Biochemist: The target is the Gp37 protein from Pseudomonadota.

Target sequence: MTLSEFLAAVRRPYIDTLARVATQVVSHVEPAYRQSDGSLAVDGLLGLPCRADVIPMEGINAGQAIQVDSETQLTFAAVTFASGAGEVVLSPFVWDWTPLEVLGLSQEAVSNVFQAWFLKWFDTDDENVANEEGLFGVVHFMSELEPTKEGWRVTLDLGSSPVSAVEDFLFRILDAGASQVRIG

Starting minibinder: SNEPMWYRVVAEIYDKDGNTLADADNYYGEEQLEQMEEFVDFLRSWKDDDPEAEVLIDVELIPESER

Predicted starting complex, target first:
């Protein structure tokens, strides 16, 4: 089994649930949080924006964000994938709360890759159009970069982003010289 | 009632000694049959990587209220 097959398997149940919630009532789908002047609300040392999952426009819950939690239950023993001189270690995870740890790079190198990657897949200018499921193919949230015993970690809400977004991250971080990436 | 329906996929995968290799309990919308079938095929592919594995899969269509 390939890394892409594992990612797709974990992603699909979350996407199906997000799409159903997004279409139950007329809603803002994956809206970015904004200041009153329309600029992105940003937070933390990296100054990153975030998105809600669904905000209903009508009914008793109008204006109240609904968080779609992954109900994916897939457990397995950690799997290692070789990629050039580096490797990717995959442990069980959920799509909307994905820990990523990077080994073998400085804080600055890791931070630069995460920030550039996140802003690309966040779609900061809202240029993406909804797909057939009504979703925009975007990441929702990234935590602050935190030190670990061996490296640097964030936690991600991957939202409606495609499997190729994760593959793009892995390409970028391994190209920068990471020795290992741990997902899960 | 016309509540949403879901395919529930429950699986357990064991090695030759009966140790759990993997397990799953996933949901797919009724309109996502192809995606559910891809997940079942993904689970079955465990046997390609470990020919002595036992792969047990159950698929049930359930209403939203039972999810």

Structural biologist: All the structures and outcomes here are computed rather than measured, with each predicted complex scored at its interface.

Biochemist: With the starting design as the reference, what does W46→L do?

Structural biologist: W46, on the binder's helix, rests against the target's M1, F6 and F76. With leucine, predicted binding is far weaker, and the binder has no reliable placement. Leucine probably covers too little of this hydrophobic patch.

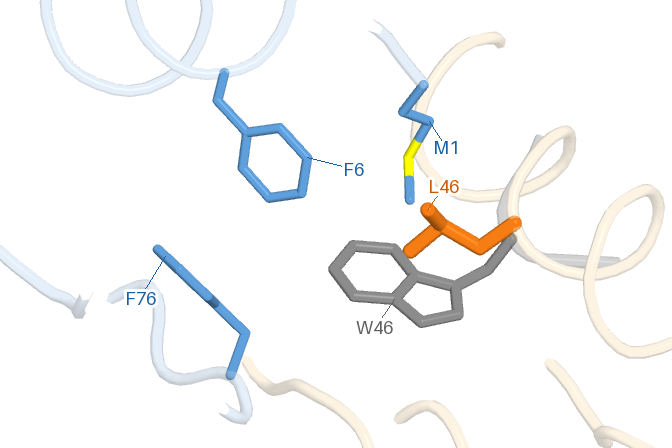
W46→L overlaid on the reference pose, with the old side chain gray, the new one orange, and target M1, F6 and F76 blue. Here and below, any dashes link polar atoms that lie close in one sampled model; a bond that most other predictions lack is treated as absent in the text.

Biochemist: What about A24→T with N26→F?

Structural biologist: Both sit on the binder's second strand. A24 grazes target Q73 and L74, while N26 lies against target P13 and T72 and hydrogen-bonds to the backbone of Q73. The variant scores far below the reference, and its pose is uncertain. A phenylalanine side chain cannot make that hydrogen bond, though either replacement could be responsible.

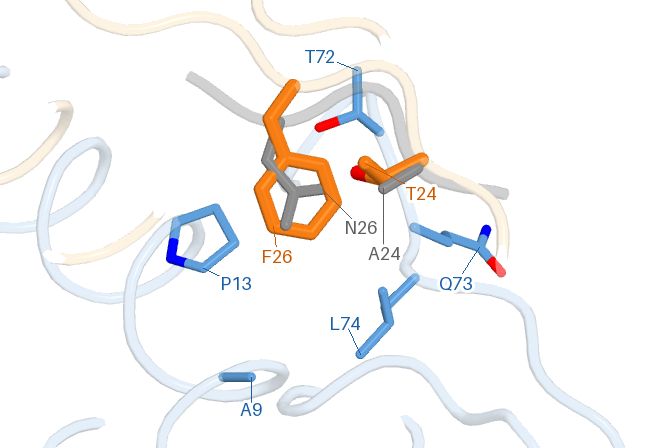
N26→F and A24→T with target A9, P13, T72, Q73 and L74.

Biochemist: And N26→K with Q32→R?

Structural biologist: Along with N26 and its bond to target Q73, this changes Q32, a binder loop residue touching target D16. The result is a large predicted loss. No dependable pose shows whether arginine reaches that aspartate. Lysine may be too long for the asparagine's place, but the two effects cannot be separated.

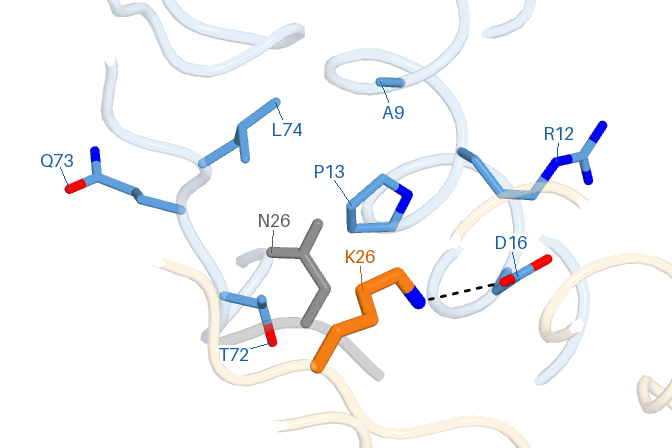
N26→K with target residues including P13, D16, T72 and Q73.

Biochemist: How does D49→T fare?

Structural biologist: D49, on the binder's helix, hydrogen-bonds to the backbone of target M1. The variant is predicted to bind more weakly, and its position on the target is unclear. Threonine, uncharged and shorter in reach, may be unable to keep that bond.

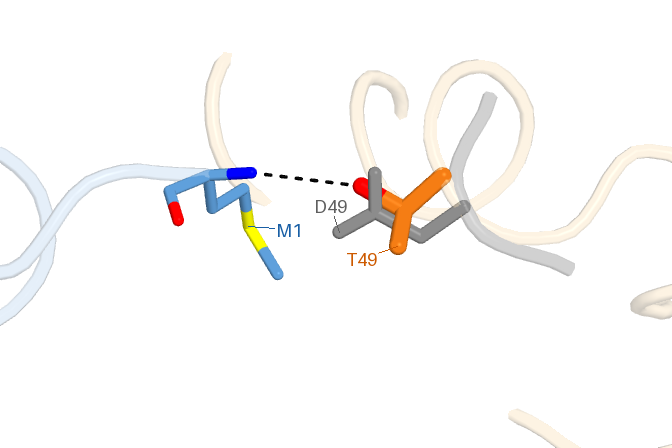
D49→T with target M1.

Biochemist: What happens with M5→W and Q32→E?

Structural biologist: M5, on the binder's first strand, only brushes target R20, and binder Q32 touches target D16. This pair is inferior by the score. W5 makes no consistent contact. E32 forms a salt bridge with target R20 but still lies against D16, putting two negative charges together. The binder also loses E31's salt bridge to target R20 and Y28's contact with target P13. The new bridge may simply displace the old one while adding repulsion, although W5 could contribute too.

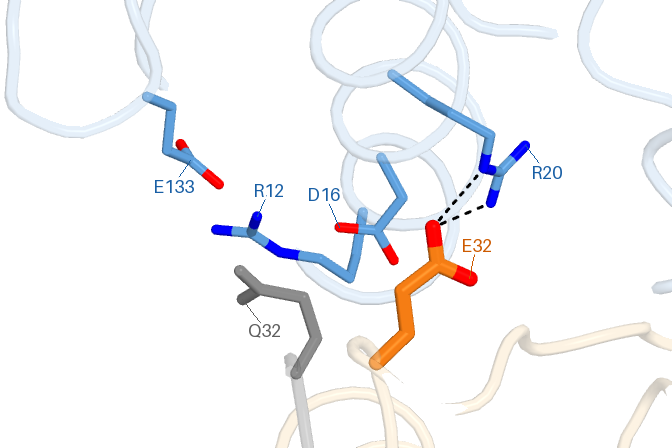
Q32→E with target R12, D16, R20 and E133.

Biochemist: What about L21→F with A24→L?

Structural biologist: Both second-strand residues make only glancing contact, L21 with target T75, F76 and A77, and A24 with target Q73 and L74. Predicted binding is much weaker, with no trustworthy pose. Extra bulk at either position might disturb the pairing of this strand with the target's.

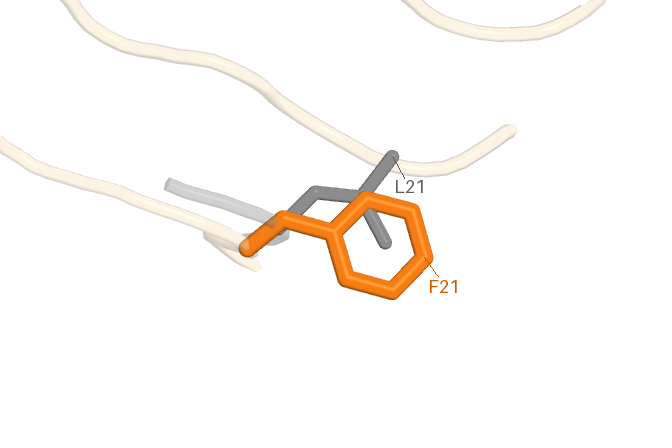
L21→F overlaid on the reference pose, with no target residue near enough to draw.

Biochemist: And A24→K alone?

Structural biologist: The binder's alanine sits lightly against target Q73 and L74. Lysine brings a large predicted loss and leaves the docking unresolved. Threonine and leucine also appeared in poorly scoring pairs, so I infer that there is little room here.

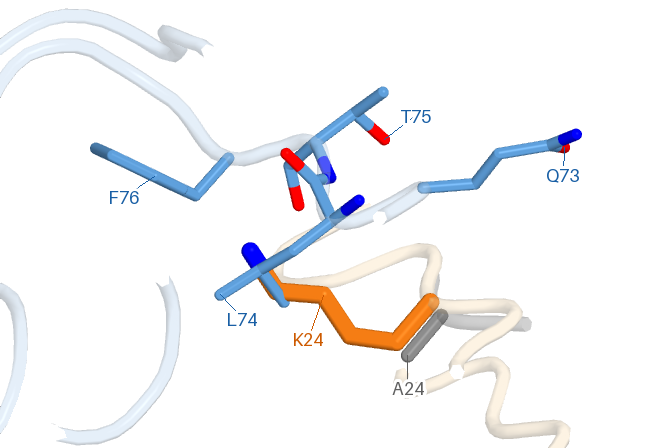
A24→K overlaid on the reference pose, with target Q73, L74, T75 and F76.

Biochemist: What do N26→D and F42→R do together?

Structural biologist: Binder N26 bonds to the backbone of target Q73, and F42, on the binder's helix, nestles among target M1, E5, F6 and A9. The variant scores far below the reference and cannot be placed reliably. Aspartate lacks asparagine's side-chain hydrogen-bond donor, and arginine brings charge to a mostly nonpolar site. Either could account for the loss.

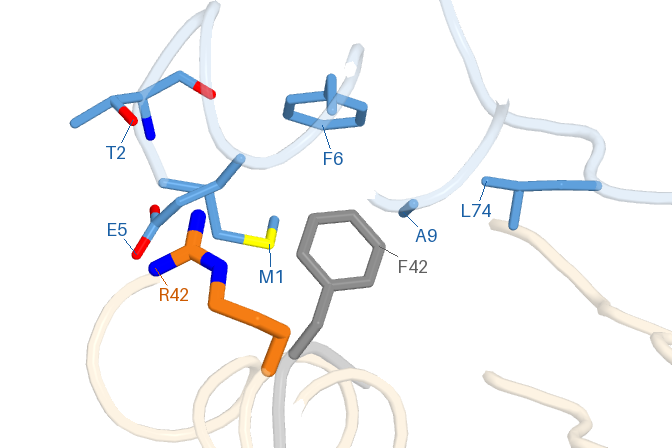
F42→R overlaid on the reference pose, with target residues including M1, E5, F6 and A9.

Biochemist: What about F42→Y?

Structural biologist: This adds a hydroxyl to the ring that meets target M1, E5, F6 and A9. The variant is predicted to bind far more weakly. Its contacts are uncertain, but the site may offer the hydroxyl neither space nor a suitable hydrogen-bond partner.

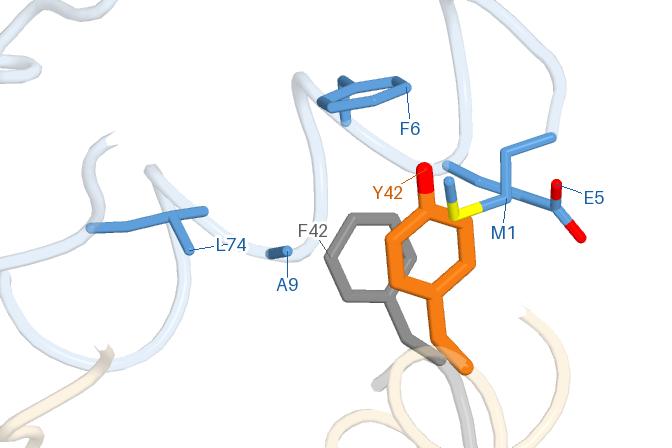
F42→Y overlaid on the reference pose, with target M1, E5, F6, A9 and L74.

Biochemist: And A22→Q with W46→I?

Structural biologist: A22, on the binder's second strand, touches target F76, while binder W46 covers target M1, F6 and F76. Predicted binding is far weaker, and no clear pose emerges. Isoleucine, like leucine, may be a poor substitute for a flat ring, and glutamine could crowd the target's F76. This pair does not distinguish those explanations.

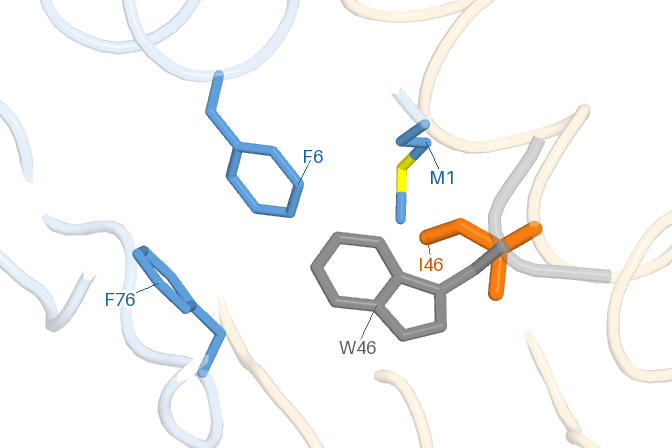
W46→I overlaid on the reference pose, with target M1, F6 and F76.

Biochemist: How does M5→G compare?

Structural biologist: Binder M5 has only marginal contact with target R20. Glycine is far inferior by the score, with no settled placement. The contacts do not explain this, though glycine's flexibility might loosen the binder's first strand.

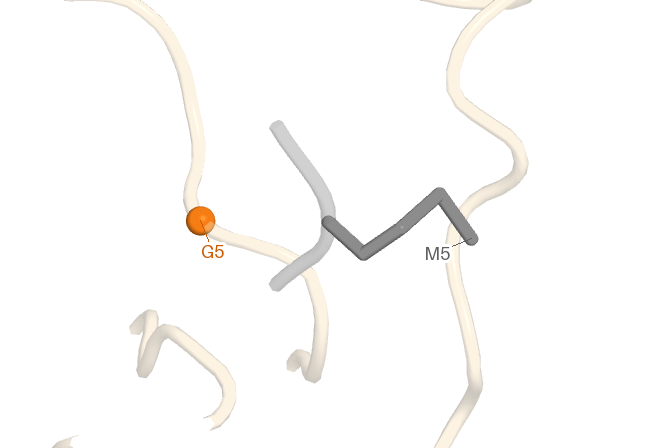
M5→G overlaid on the reference pose, with no target residue near enough to draw.

Biochemist: What about D23→E with W46→F?

Structural biologist: D23, on the binder's second strand, pairs backbone to backbone with target T75 and also hydrogen-bonds to it through a side chain. Binder W46 lies on target M1, F6 and F76. This variant is predicted to bind far more tightly and becomes the reference, carrying both replacements forward.

E23 keeps only the backbone pairing. F46 touches target M1 and F6 but not F76, and binder F42 now reaches target L74. A smaller ring that is still aromatic may let the helix settle more snugly, but neither replacement is tested alone, so the gain belongs to the pair.

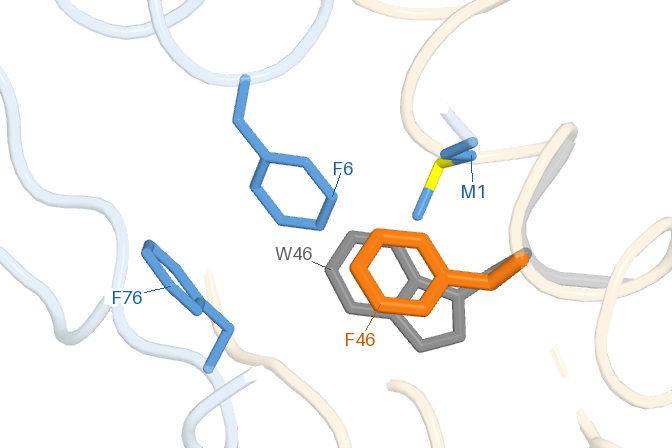
W46→F with target M1, F6 and F76.

Biochemist: On that reference, what do F42→L and R67→V do?

Structural biologist: Binder F42 contacts target M1, E5, F6, A9 and L74, and R67, at the binder's C-terminus, forms a salt bridge with target E71. There is a large predicted loss, and the pose becomes doubtful. Valine cannot form the bridge, and leucine may fill the ring's site poorly. Either or both could matter.

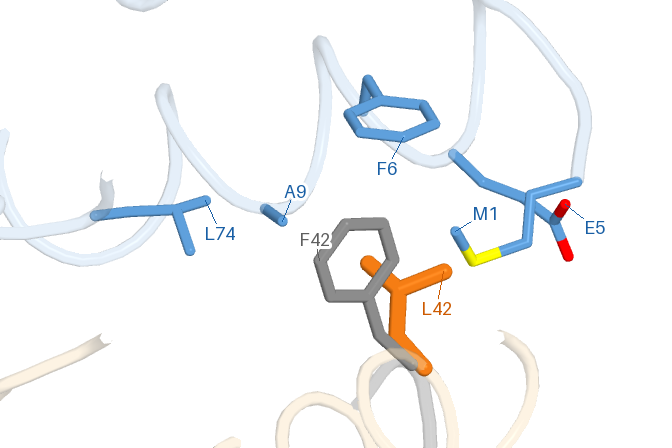
F42→L overlaid on the reference pose, with target M1, E5, F6, A9 and L74.

Biochemist: And Q35→H?

Structural biologist: Q35, on the binder's helix, leans against target R12. With histidine, predicted binding is much stronger, so this variant becomes the reference. H35 keeps that contact and adds a hydrogen bond to target D16, while binder Q32 gains one to target R20. The ring probably suits the site because it can lie against the arginine while offering an NH group to the aspartate.

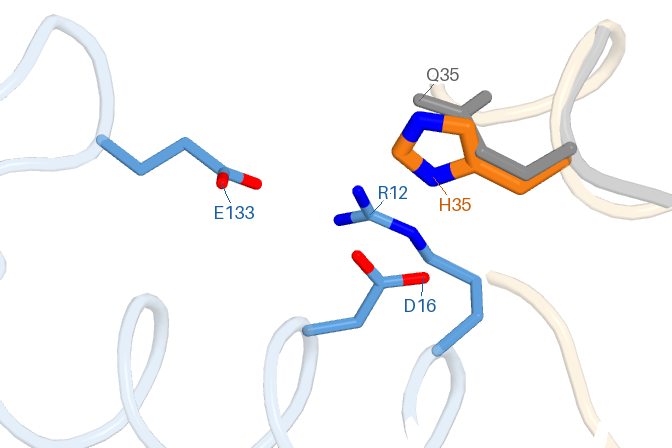
Q35→H with target R12, D16 and E133.

Biochemist: What does F42→V do?

Structural biologist: In this reference, binder F42 touches target M1, E5, F6 and A9. The valine variant scores far below it, with no credible pose. Valine is probably too short to span the patch, and its branched shape is also less favorable in a helix.

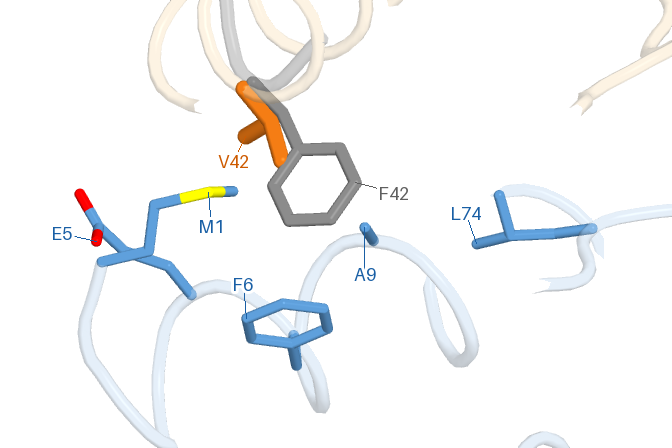
F42→V overlaid on the reference pose, with target M1, E5, F6, A9 and L74.

Biochemist: And L21→A with F42→L?

Structural biologist: Binder L21 now shares a backbone hydrogen bond with target A77, and binder F42 occupies the same patch around target F6. Predicted binding is far weaker, so the reference stays. The new contacts cannot be read with confidence. Alanine could in principle keep a backbone bond, which makes the missing ring a plausible cause, but alanine may also weaken the strand.

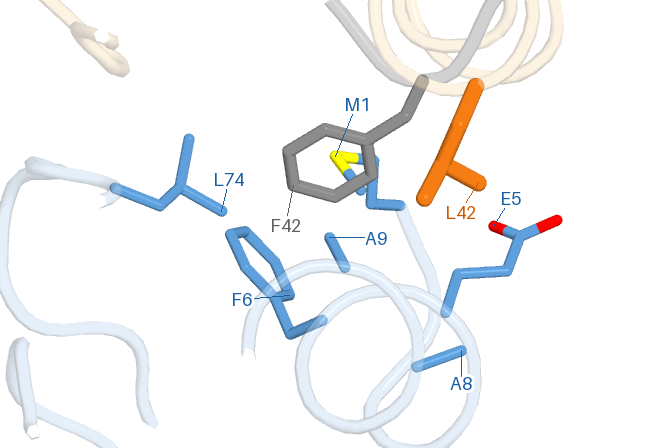
F42→L with target M1, E5, F6, A8, A9 and L74.

Biochemist: Which design ranks best overall?

Structural biologist: The one carrying D23→E, Q35→H and W46→F. It scores far above the start, and its interface is predicted with confidence.

Its sequence: SNEPMWYRVVAEIYDKDGNTLAEADNYYGEEQLEHMEEFVDFLRSFKDDDPEAEVLIDVELIPESER

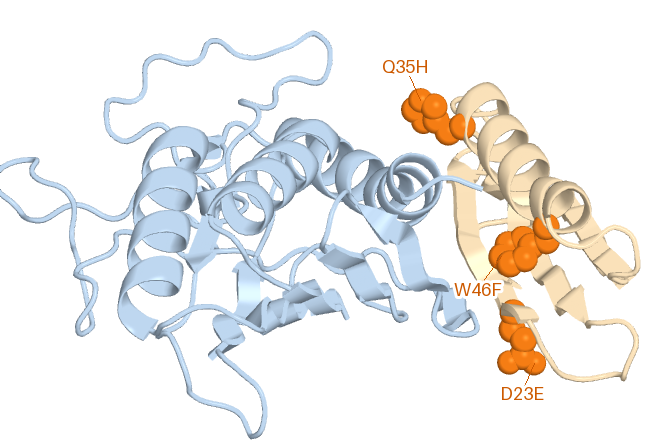
The whole final complex, with the target pale blue, the binder pale orange and the side chains that differ from the start as orange spheres.

Biochemist: So what does this target want from a binder?

Structural biologist: The predictions favor a strand that pairs with the target's own, with binder positions 21, 23 and 25 bonding through their backbones to target A77, T75 and Q73. The best design keeps alanine at 22, against target F76, and asparagine at 26, against target T72, though both were changed only in pairs. Binder position 24 appears to need a small side chain.

On the binder's helix, they favor phenylalanine at 42 and 46, over target M1 and F6, with the evidence for 46 tied to glutamate at 23. Binder F39, never varied, covers target A9 and L74, and aspartate at 49 holds the backbone of target M1. Facing the target's charged R12, D16 and R20, they favor histidine at binder position 35, alongside the retained E31 and neutral Q32.

They argue against tyrosine or valine at binder position 42, leucine at 46, lysine at 24, threonine at 49 and glycine at 5. With less certainty, because the evidence comes from pairs, they also disfavor leucine or arginine at 42, isoleucine at 46, and a charge at 26 or 32.